The target is a polyketide cyclase from Streptomyces. Its modelled binding site spans helices and strands, and is largely hydrophobic with a few charged side chains.

Target sequence: MNVDAIVAPAFRVHAAPPDGGDGSGIHGAEGLVEWIGQLRSVIPDLRFTVEVGPVVNGRYASARWTATGTYAGGFPGAKAAPGTVVTWTGTDTLRMEHGRFVEYWVNADTLSLLTQLRAL

The starting design is a 64-residue minibinder that meets this site mainly through its third helix: MKTPFEVAEELIRKYMPDLSEEEVKEYVDLIKRQYEANGGKAPPEVIAQFLIFKQMFQEPIKLN

The predicted pose of the binder on its target:
Amino acid sequence: MNVDAIVAPAFRVHAAPPDGGDGSGIHGAEGLVEWIGQLRSVIPDLRFTVEVGPVVNGRYASARWTATGTYAGGFPGAKAAPGTVVTWTGTDTLRMEHGRFVEYWVNADTLSLLTQLRAL
Amino acid sequence: MKTPFEVAEELIRKYMPDLSEEEVKEYVDLIKRQYEANGGKAPPEVIAQFLIFKQMFQEPIKLN
């Protein structure tokens, strides 16, 4: 799959990681692919169901989702055993320019995920 | 003349080329349901692009 056909080269991500950092270091398609890879290393069978939307107005699309998967281990401080099934929700908001996504805001129920992983 | 749903289907096939015909139909049905739930205001092409974006996070439908 050619990621550059989906996201623009200057693609930006705004994420609220559980440790209070920010996602400002995720740049372009390469940064997105790397971030996805980190997430999938912890939950290799990660799947999403779109629950609401996408709601589209002008250049913005926003959707609420449920994520589910099987924890494979490797999340720092987590006490949950590998094999623990996790499910949590979040909302993606994406801005489009010329048929490609250029900016991405994601807000997820990180407290729920960390609780399930026993990482609090 | 292509319908908006035919355009959306072409996007799904282009960026998820390993889908079976049955899986493509499932995606097109999902796009139709989301279009209707959005009151016909979300272009099917945009719904398709969102689903393709979300697929980047997921286990590939065909692994290898």

Both the structures and the verdicts on binding come from computation, not measurement. Each variant is built on, and compared with, the best design so far, called the incumbent.

## Variant 1: E59I

Problem: Does E59I disrupt the binder's association with the target?

Solution: No, association is predicted to improve. In the binder's tail loop, Glu59 only grazes the target's Arg40, whereas Ile59 rests against the target's Met1. Pairing two nonpolar side chains may help in this setting. This variant becomes the incumbent.

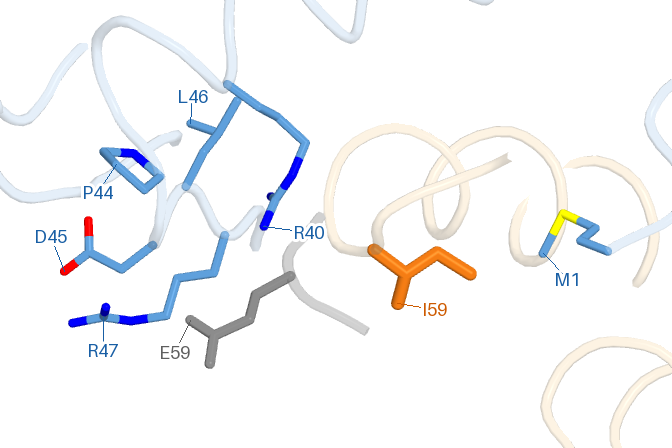
E59I, with the old side chain in gray, the new one in orange and target residues including Met1 and Arg40 in blue. Each close-up shows one of several predicted models, with close polar atoms joined by dashes; only those that persist from model to model count as bonds in the text.

## Variant 2: F53V

Problem: Assume F53V is introduced. Is binding predicted to drop?

Solution: Yes, it is predicted to drop. From helix 3, Phe53 reaches the target's Ile6, Val7, Phe11, Leu94, Phe101 and Tyr104. Valine keeps only Phe101, and is probably too short to fill this hydrophobic pocket. Phe53 stays.

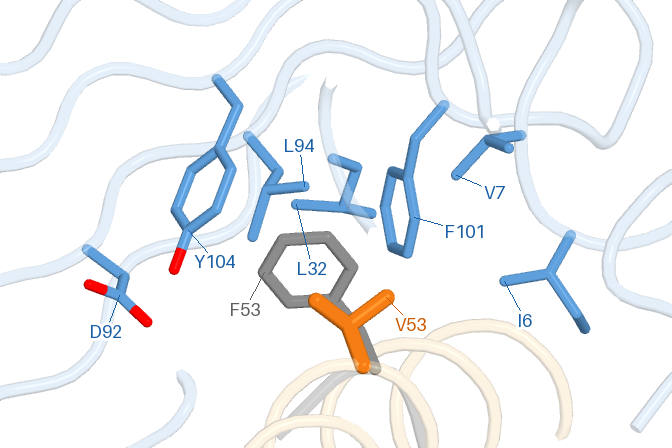
F53V among target residues including Ile6, Leu94, Phe101 and Tyr104.

## Variant 3: Q34T and F53I

Problem: Relative to the incumbent, is the variant with Q34T and F53I predicted to bind more tightly or more loosely?

Solution: More loosely, by prediction. On helix 2, Thr34 keeps glutamine's contact with the target's Pro54 but loses Gly53. Ile53 retains the target's Ile6, Phe101 and Tyr104 but misses Val7, Phe11 and Leu94. An underfilled pocket is plausible, though the two effects cannot be separated. Neither substitution is kept.

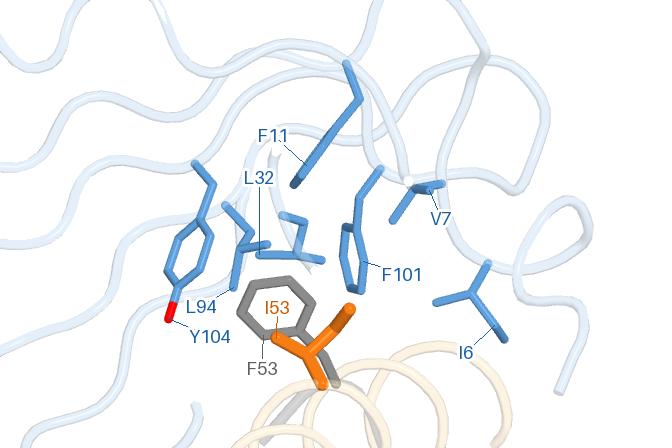
F53I with target residues including Ile6, Val7, Phe11 and Phe101.

## Variant 4: F57R

Problem: Does F57R disrupt association with the target?

Solution: Yes, modelled association weakens. Phe57, on helix 3, lies against the target's Trp35, Ile36, Phe48 and Tyr104. Arginine loses Trp35 but makes a salt bridge with the target's Asp92 and a hydrogen bond to Tyr104. These apparently do not repay the cost of putting a charge among nonpolar groups. Phe57 stays.

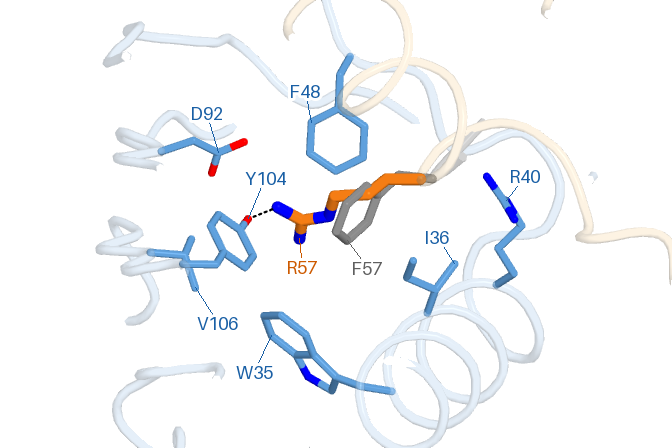
F57R near the target's Trp35, Phe48, Asp92 and Tyr104.

## Variant 5: A42F

Problem: Suppose A42F is introduced. Is binding expected to drop?

Solution: Yes, a drop is expected. Alanine and phenylalanine both touch just the target's Val56 from the loop before helix 3. The ring gains no new partner, but the contacts do not explain the loss. Ala42 is retained.

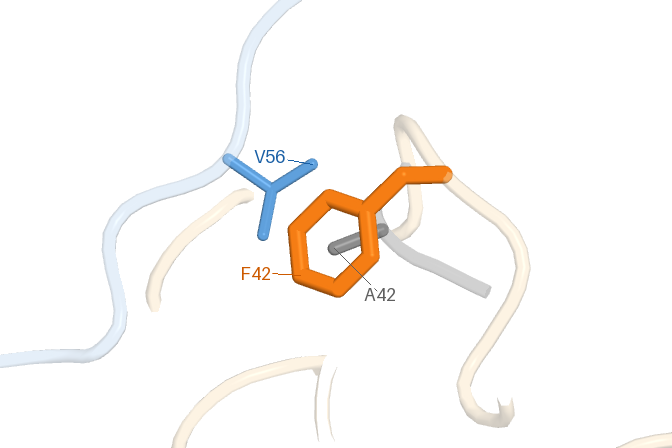
A42F beside the target's Val56.

## Variant 6: I47K

Problem: Is the I47K variant modelled as a tighter or a looser binder than the incumbent?

Solution: Far looser, as modelled. Ile47, on helix 3, sits against the target's Pro54. With lysine, the binder cannot be placed reliably, so its contacts are unknown. A charged side chain is probably a poor partner for the nonpolar proline ring. Ile47 stays.

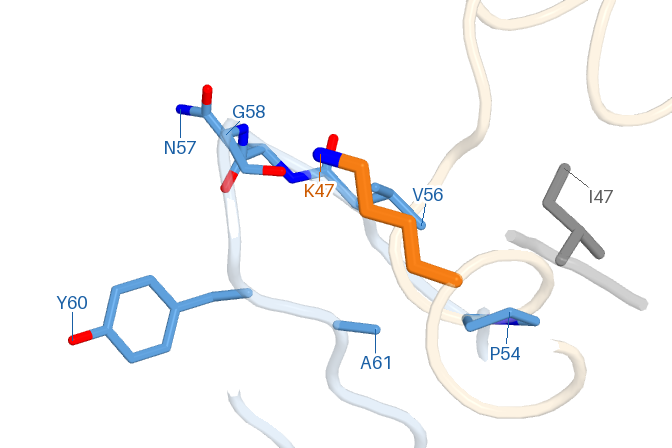
I47K laid onto the earlier design's pose, near the target's Pro54, Val56 and Ala61.

## Variant 7: I61R

Problem: Does I61R disrupt the binder's association with the target?

Solution: Yes, association is predicted to suffer. In the tail, Ile61 touches the target's Val3 and Val33, while arginine meets Met1 instead. The binder's Asn38 also loses its hydrogen bonds to the target backbone. Giving up the valine patch likely contributes, and the incumbent stands.

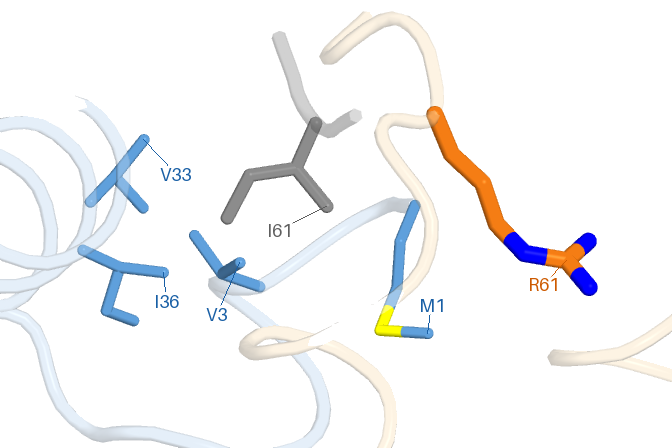
I61R with the target's Met1, Val3, Val33 and Ile36.

## Variant 8: Q58I

Problem: Assume Q58I is introduced. Is binding predicted to drop?

Solution: No, it is predicted to stay about level. At the end of helix 3, both side chains contact the target's Arg47 and Phe48, but isoleucine loses the hydrogen bond to the Phe48 backbone. New backbone hydrogen bonds from the binder's Pro60 and Lys62 to the target's Met1 may compensate. Gln58 remains.

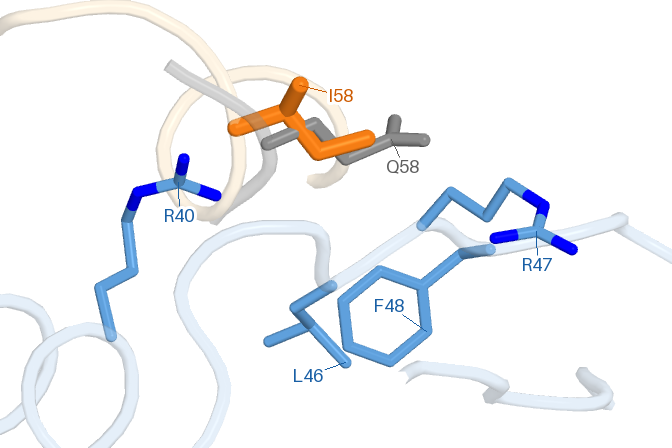
Q58I beside the target's Arg40, Leu46, Arg47 and Phe48.

## Variant 9: I61Y

Problem: Relative to the incumbent, does I61Y give tighter or looser computed binding?

Solution: Computed binding is looser. Tyrosine keeps the tail's contact with the target's Val3 but loses Val33. Its flat, polar-tipped ring may fit this patch less well than a branched aliphatic chain. Ile61 is retained.

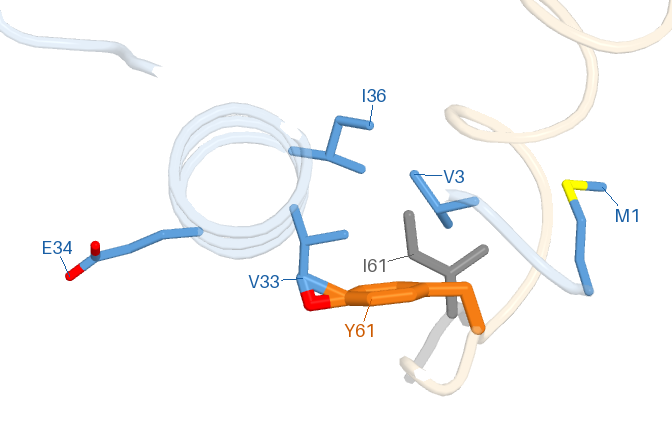
I61Y near the target's Val3, Val33, Glu34 and Ile36.

## Variant 10: K54G

Problem: Does K54G disrupt association with the target?

Solution: Yes, predicted association is severely disrupted. Lys54, on helix 3, runs alongside the target's Phe48 and Trp65 and forms a salt bridge with Asp92. Glycine makes no lasting contact. Losing both packing and charge pairing probably explains the fall, and glycine may also destabilize the helix. Lys54 stays.

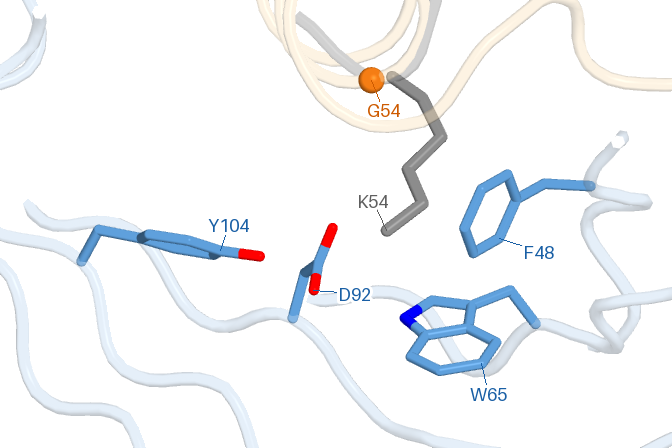
K54G with the target's Phe48, Trp65, Asp92 and Tyr104.

## Variant 11: K54Y

Problem: Suppose K54Y is introduced. Is binding expected to drop?

Solution: Yes, it is expected to drop. Tyrosine replaces the salt bridge to the target's Asp92 with a hydrogen bond and loses the packing against Phe48 and Trp65. The binder's pose also shifts. A rigid, neutral ring seems a poor substitute for flexible, charged lysine, which is kept.

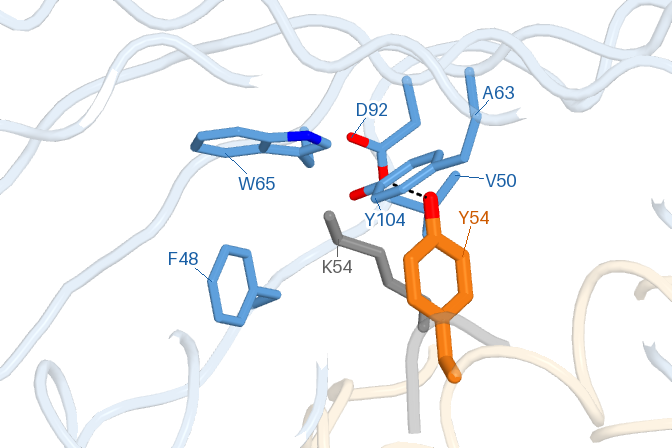
K54Y among target residues including Phe48, Trp65 and Asp92.

## Variant 12: F50L

Problem: Is the F50L variant predicted to be a tighter or a looser binder than the incumbent?

Solution: Neither; predicted affinity is about the same. Like Phe50 on helix 3, leucine contacts the target's Pro54, Ala63 and Leu94, while trading Asp92 for Ala61 and Ser62. Hydrophobic bulk appears sufficient here without an aromatic ring. The incumbent keeps Phe50.

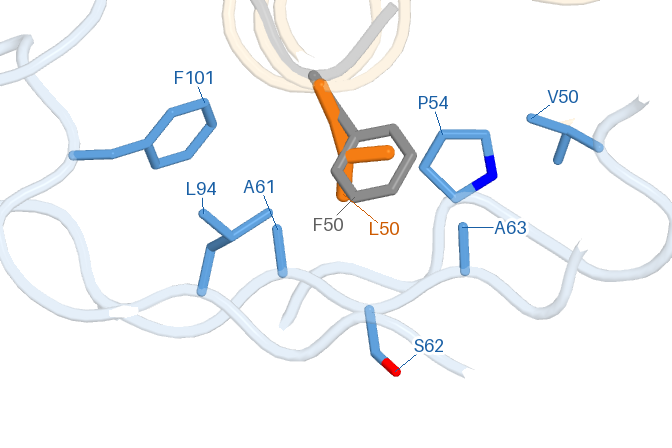
F50L near the target's Pro54, Ala61, Ser62, Ala63 and Leu94.

## Variant 13: Q49Y

Problem: Does Q49Y disrupt the binder's association with the target?

Solution: No, modelled association strengthens. Gln49, on helix 3, touches the target's Met96 and Phe101 and hydrogen bonds to the Gly99 backbone. Tyrosine gives up that bond, keeps both packing partners and adds the target's Ile6. Covering more nonpolar surface seems to be worth the exchange. This variant, which also carries Ile59, becomes the incumbent.

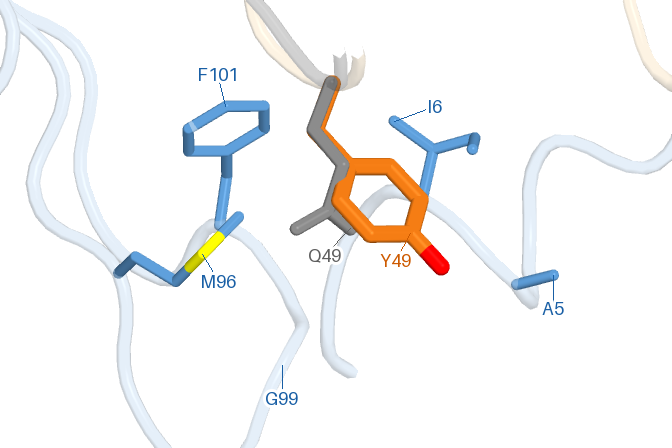
Q49Y with the target's Ile6, Met96, Gly99 and Phe101.

## Variant 14: F53V alongside Tyr49

Problem: Assume F53V is introduced into this new incumbent. Is binding predicted to drop?

Solution: Yes, it is predicted to drop sharply. Valine reaches the target's Leu94, Phe101 and Tyr104 but loses Ile6, Val7 and Phe11. The binder's nearby Tyr49 apparently cannot make up for an underfilled pocket. Phe53 stays.

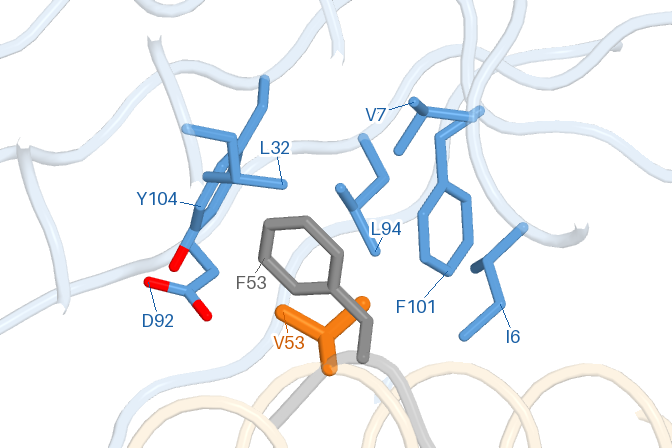
F53V near the target's Ile6, Val7, Leu94, Phe101 and Tyr104.

## Variant 15: N38Q and I61L

Problem: Relative to the incumbent, do N38Q and I61L together give tighter or looser predicted binding?

Solution: Predicted binding is tighter. On helix 2, Gln38 preserves asparagine's hydrogen bonds to the target backbone at Pro54 and Val56, while its packing moves from Val56 to Val55. In the tail, Leu61 adds the target's Val3 to isoleucine's current partners, Val33 and Ile36. Either substitution, or both, could be responsible. The pair is carried into the new incumbent.

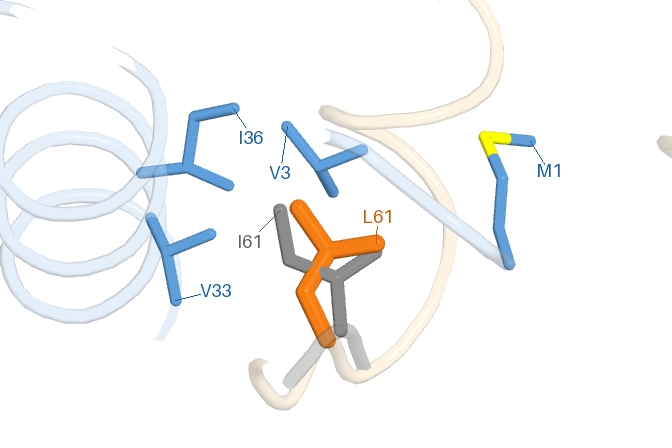
I61L with the target's Met1, Val3, Val33 and Ile36.

## Variant 16: L30F

Problem: Does L30F disrupt association with the target?

Solution: No, computed association is essentially unaffected. Leu30, on helix 2, skims the target's Gly53 and Pro54, while phenylalanine settles against Val50 and Pro54. Losses elsewhere, including the contact between binder Lys54 and target Trp65, may cancel that gain. Leu30 remains.

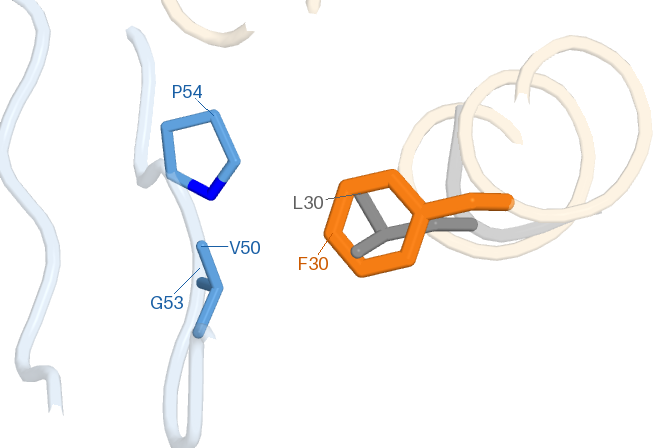
L30F beside the target's Val50, Gly53 and Pro54.

## Variant 17: N64T

Problem: Suppose N64T is introduced. Is binding expected to drop?

Solution: No, it is expected to hold roughly steady. Asn64, at the binder's C-terminus, only brushes the target's Asn2, and threonine finds no consistent partner. The position probably contributes little, and Asn64 is retained.

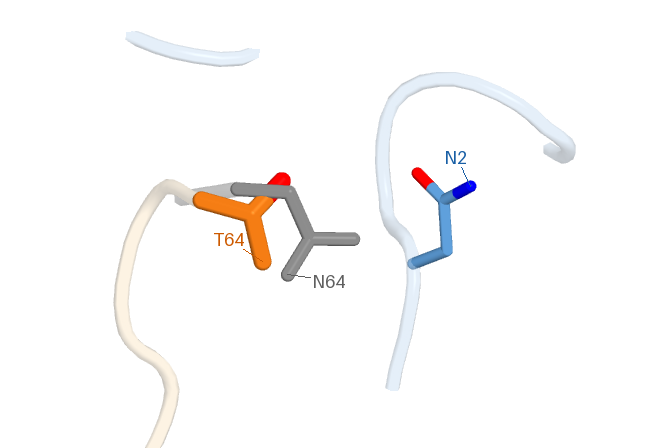
N64T near the target's Asn2.

## Variant 18: Q58F

Problem: Is the Q58F variant modelled as a tighter or a looser binder than the incumbent?

Solution: It is modelled as looser. Glutamine's contact with the target's Arg47 and its hydrogen bond to the Phe48 backbone disappear. The new ring meets the target's Ile36, Phe48 and Tyr104, which are partners of binder Phe57 in the incumbent. Phe57 in turn leaves the target's Trp35 and picks up Ala29 and Leu32. Since isoleucine is tolerated at position 58, competition between the rings is a likelier cause than the lost bond. Gln58 stays.

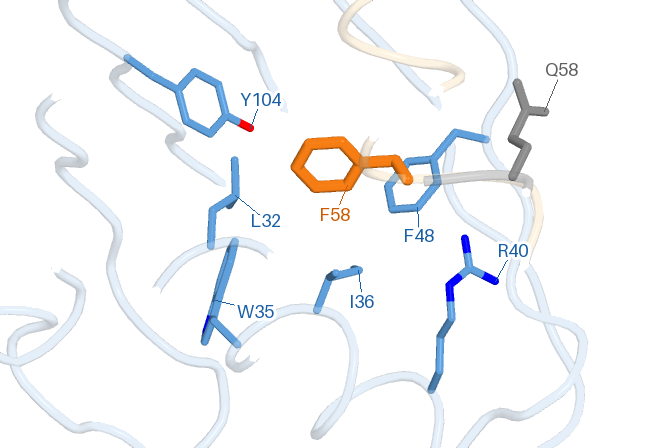
Q58F, with the old binder laid onto the new pose, near the target's Trp35, Ile36, Phe48 and Tyr104.

## Variant 19: I59E

Problem: Does I59E disrupt the binder's association with the target?

Solution: No, predicted association is about unchanged. The restored glutamate loses a backbone hydrogen bond to the target's Arg40 but now rests against Met1, as isoleucine does. That shared contact may be why isoleucine's earlier advantage is absent here. The incumbent keeps Ile59.

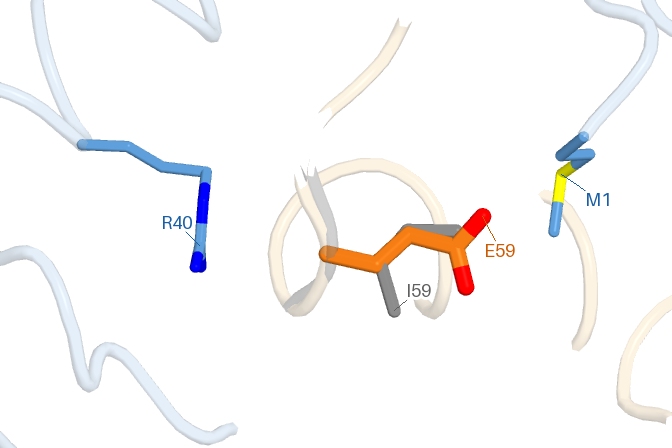
I59E with the target's Met1 and Arg40.

## What this target wants

The best design overall is variant 15, which carries N38Q, Q49Y, E59I and I61L and is predicted to bind far better than the start.

Its sequence: MKTPFEVAEELIRKYMPDLSEEEVKEYVDLIKRQYEAQGGKAPPEVIAYFLIFKQMFQIPLKLN

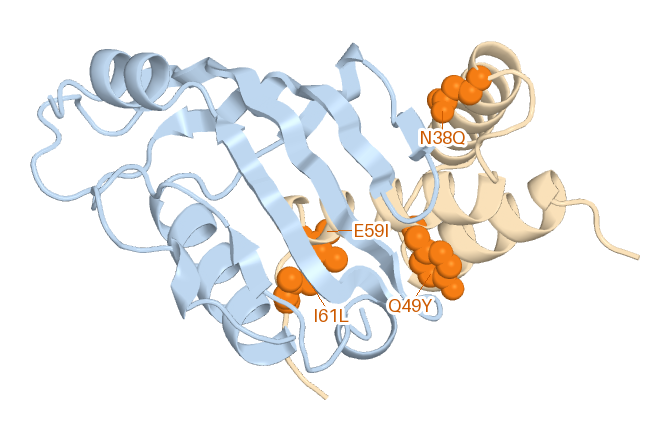
The final complex, with the target in pale blue, the binder in pale orange and side chains that differ from the start as orange spheres.

The predictions favor an interface carried by the binder's third helix. It wants phenylalanines at 53 and 57 to fill hydrophobic pockets, nonpolar Ile47 against the target's Pro54, and Lys54 paired with the target's Asp92. Tyrosine is preferred over glutamine at 49, while position 50 accepts phenylalanine or leucine.

Around that core, the models favor a branched aliphatic residue at binder position 61 and retain an amide at 38 that hydrogen bonds to the target backbone, though Leu61 and Gln38 are supported only as a pair. Isoleucine's benefit at 59 depends on context, and positions 30 and 64 tolerate the substitutions tried.

The predictions argue against shrinking the binder's Phe53, replacing Lys54 with glycine or tyrosine, placing positive charge at 47, 57 or 61, and adding aromatic rings at 42, 58 or 61.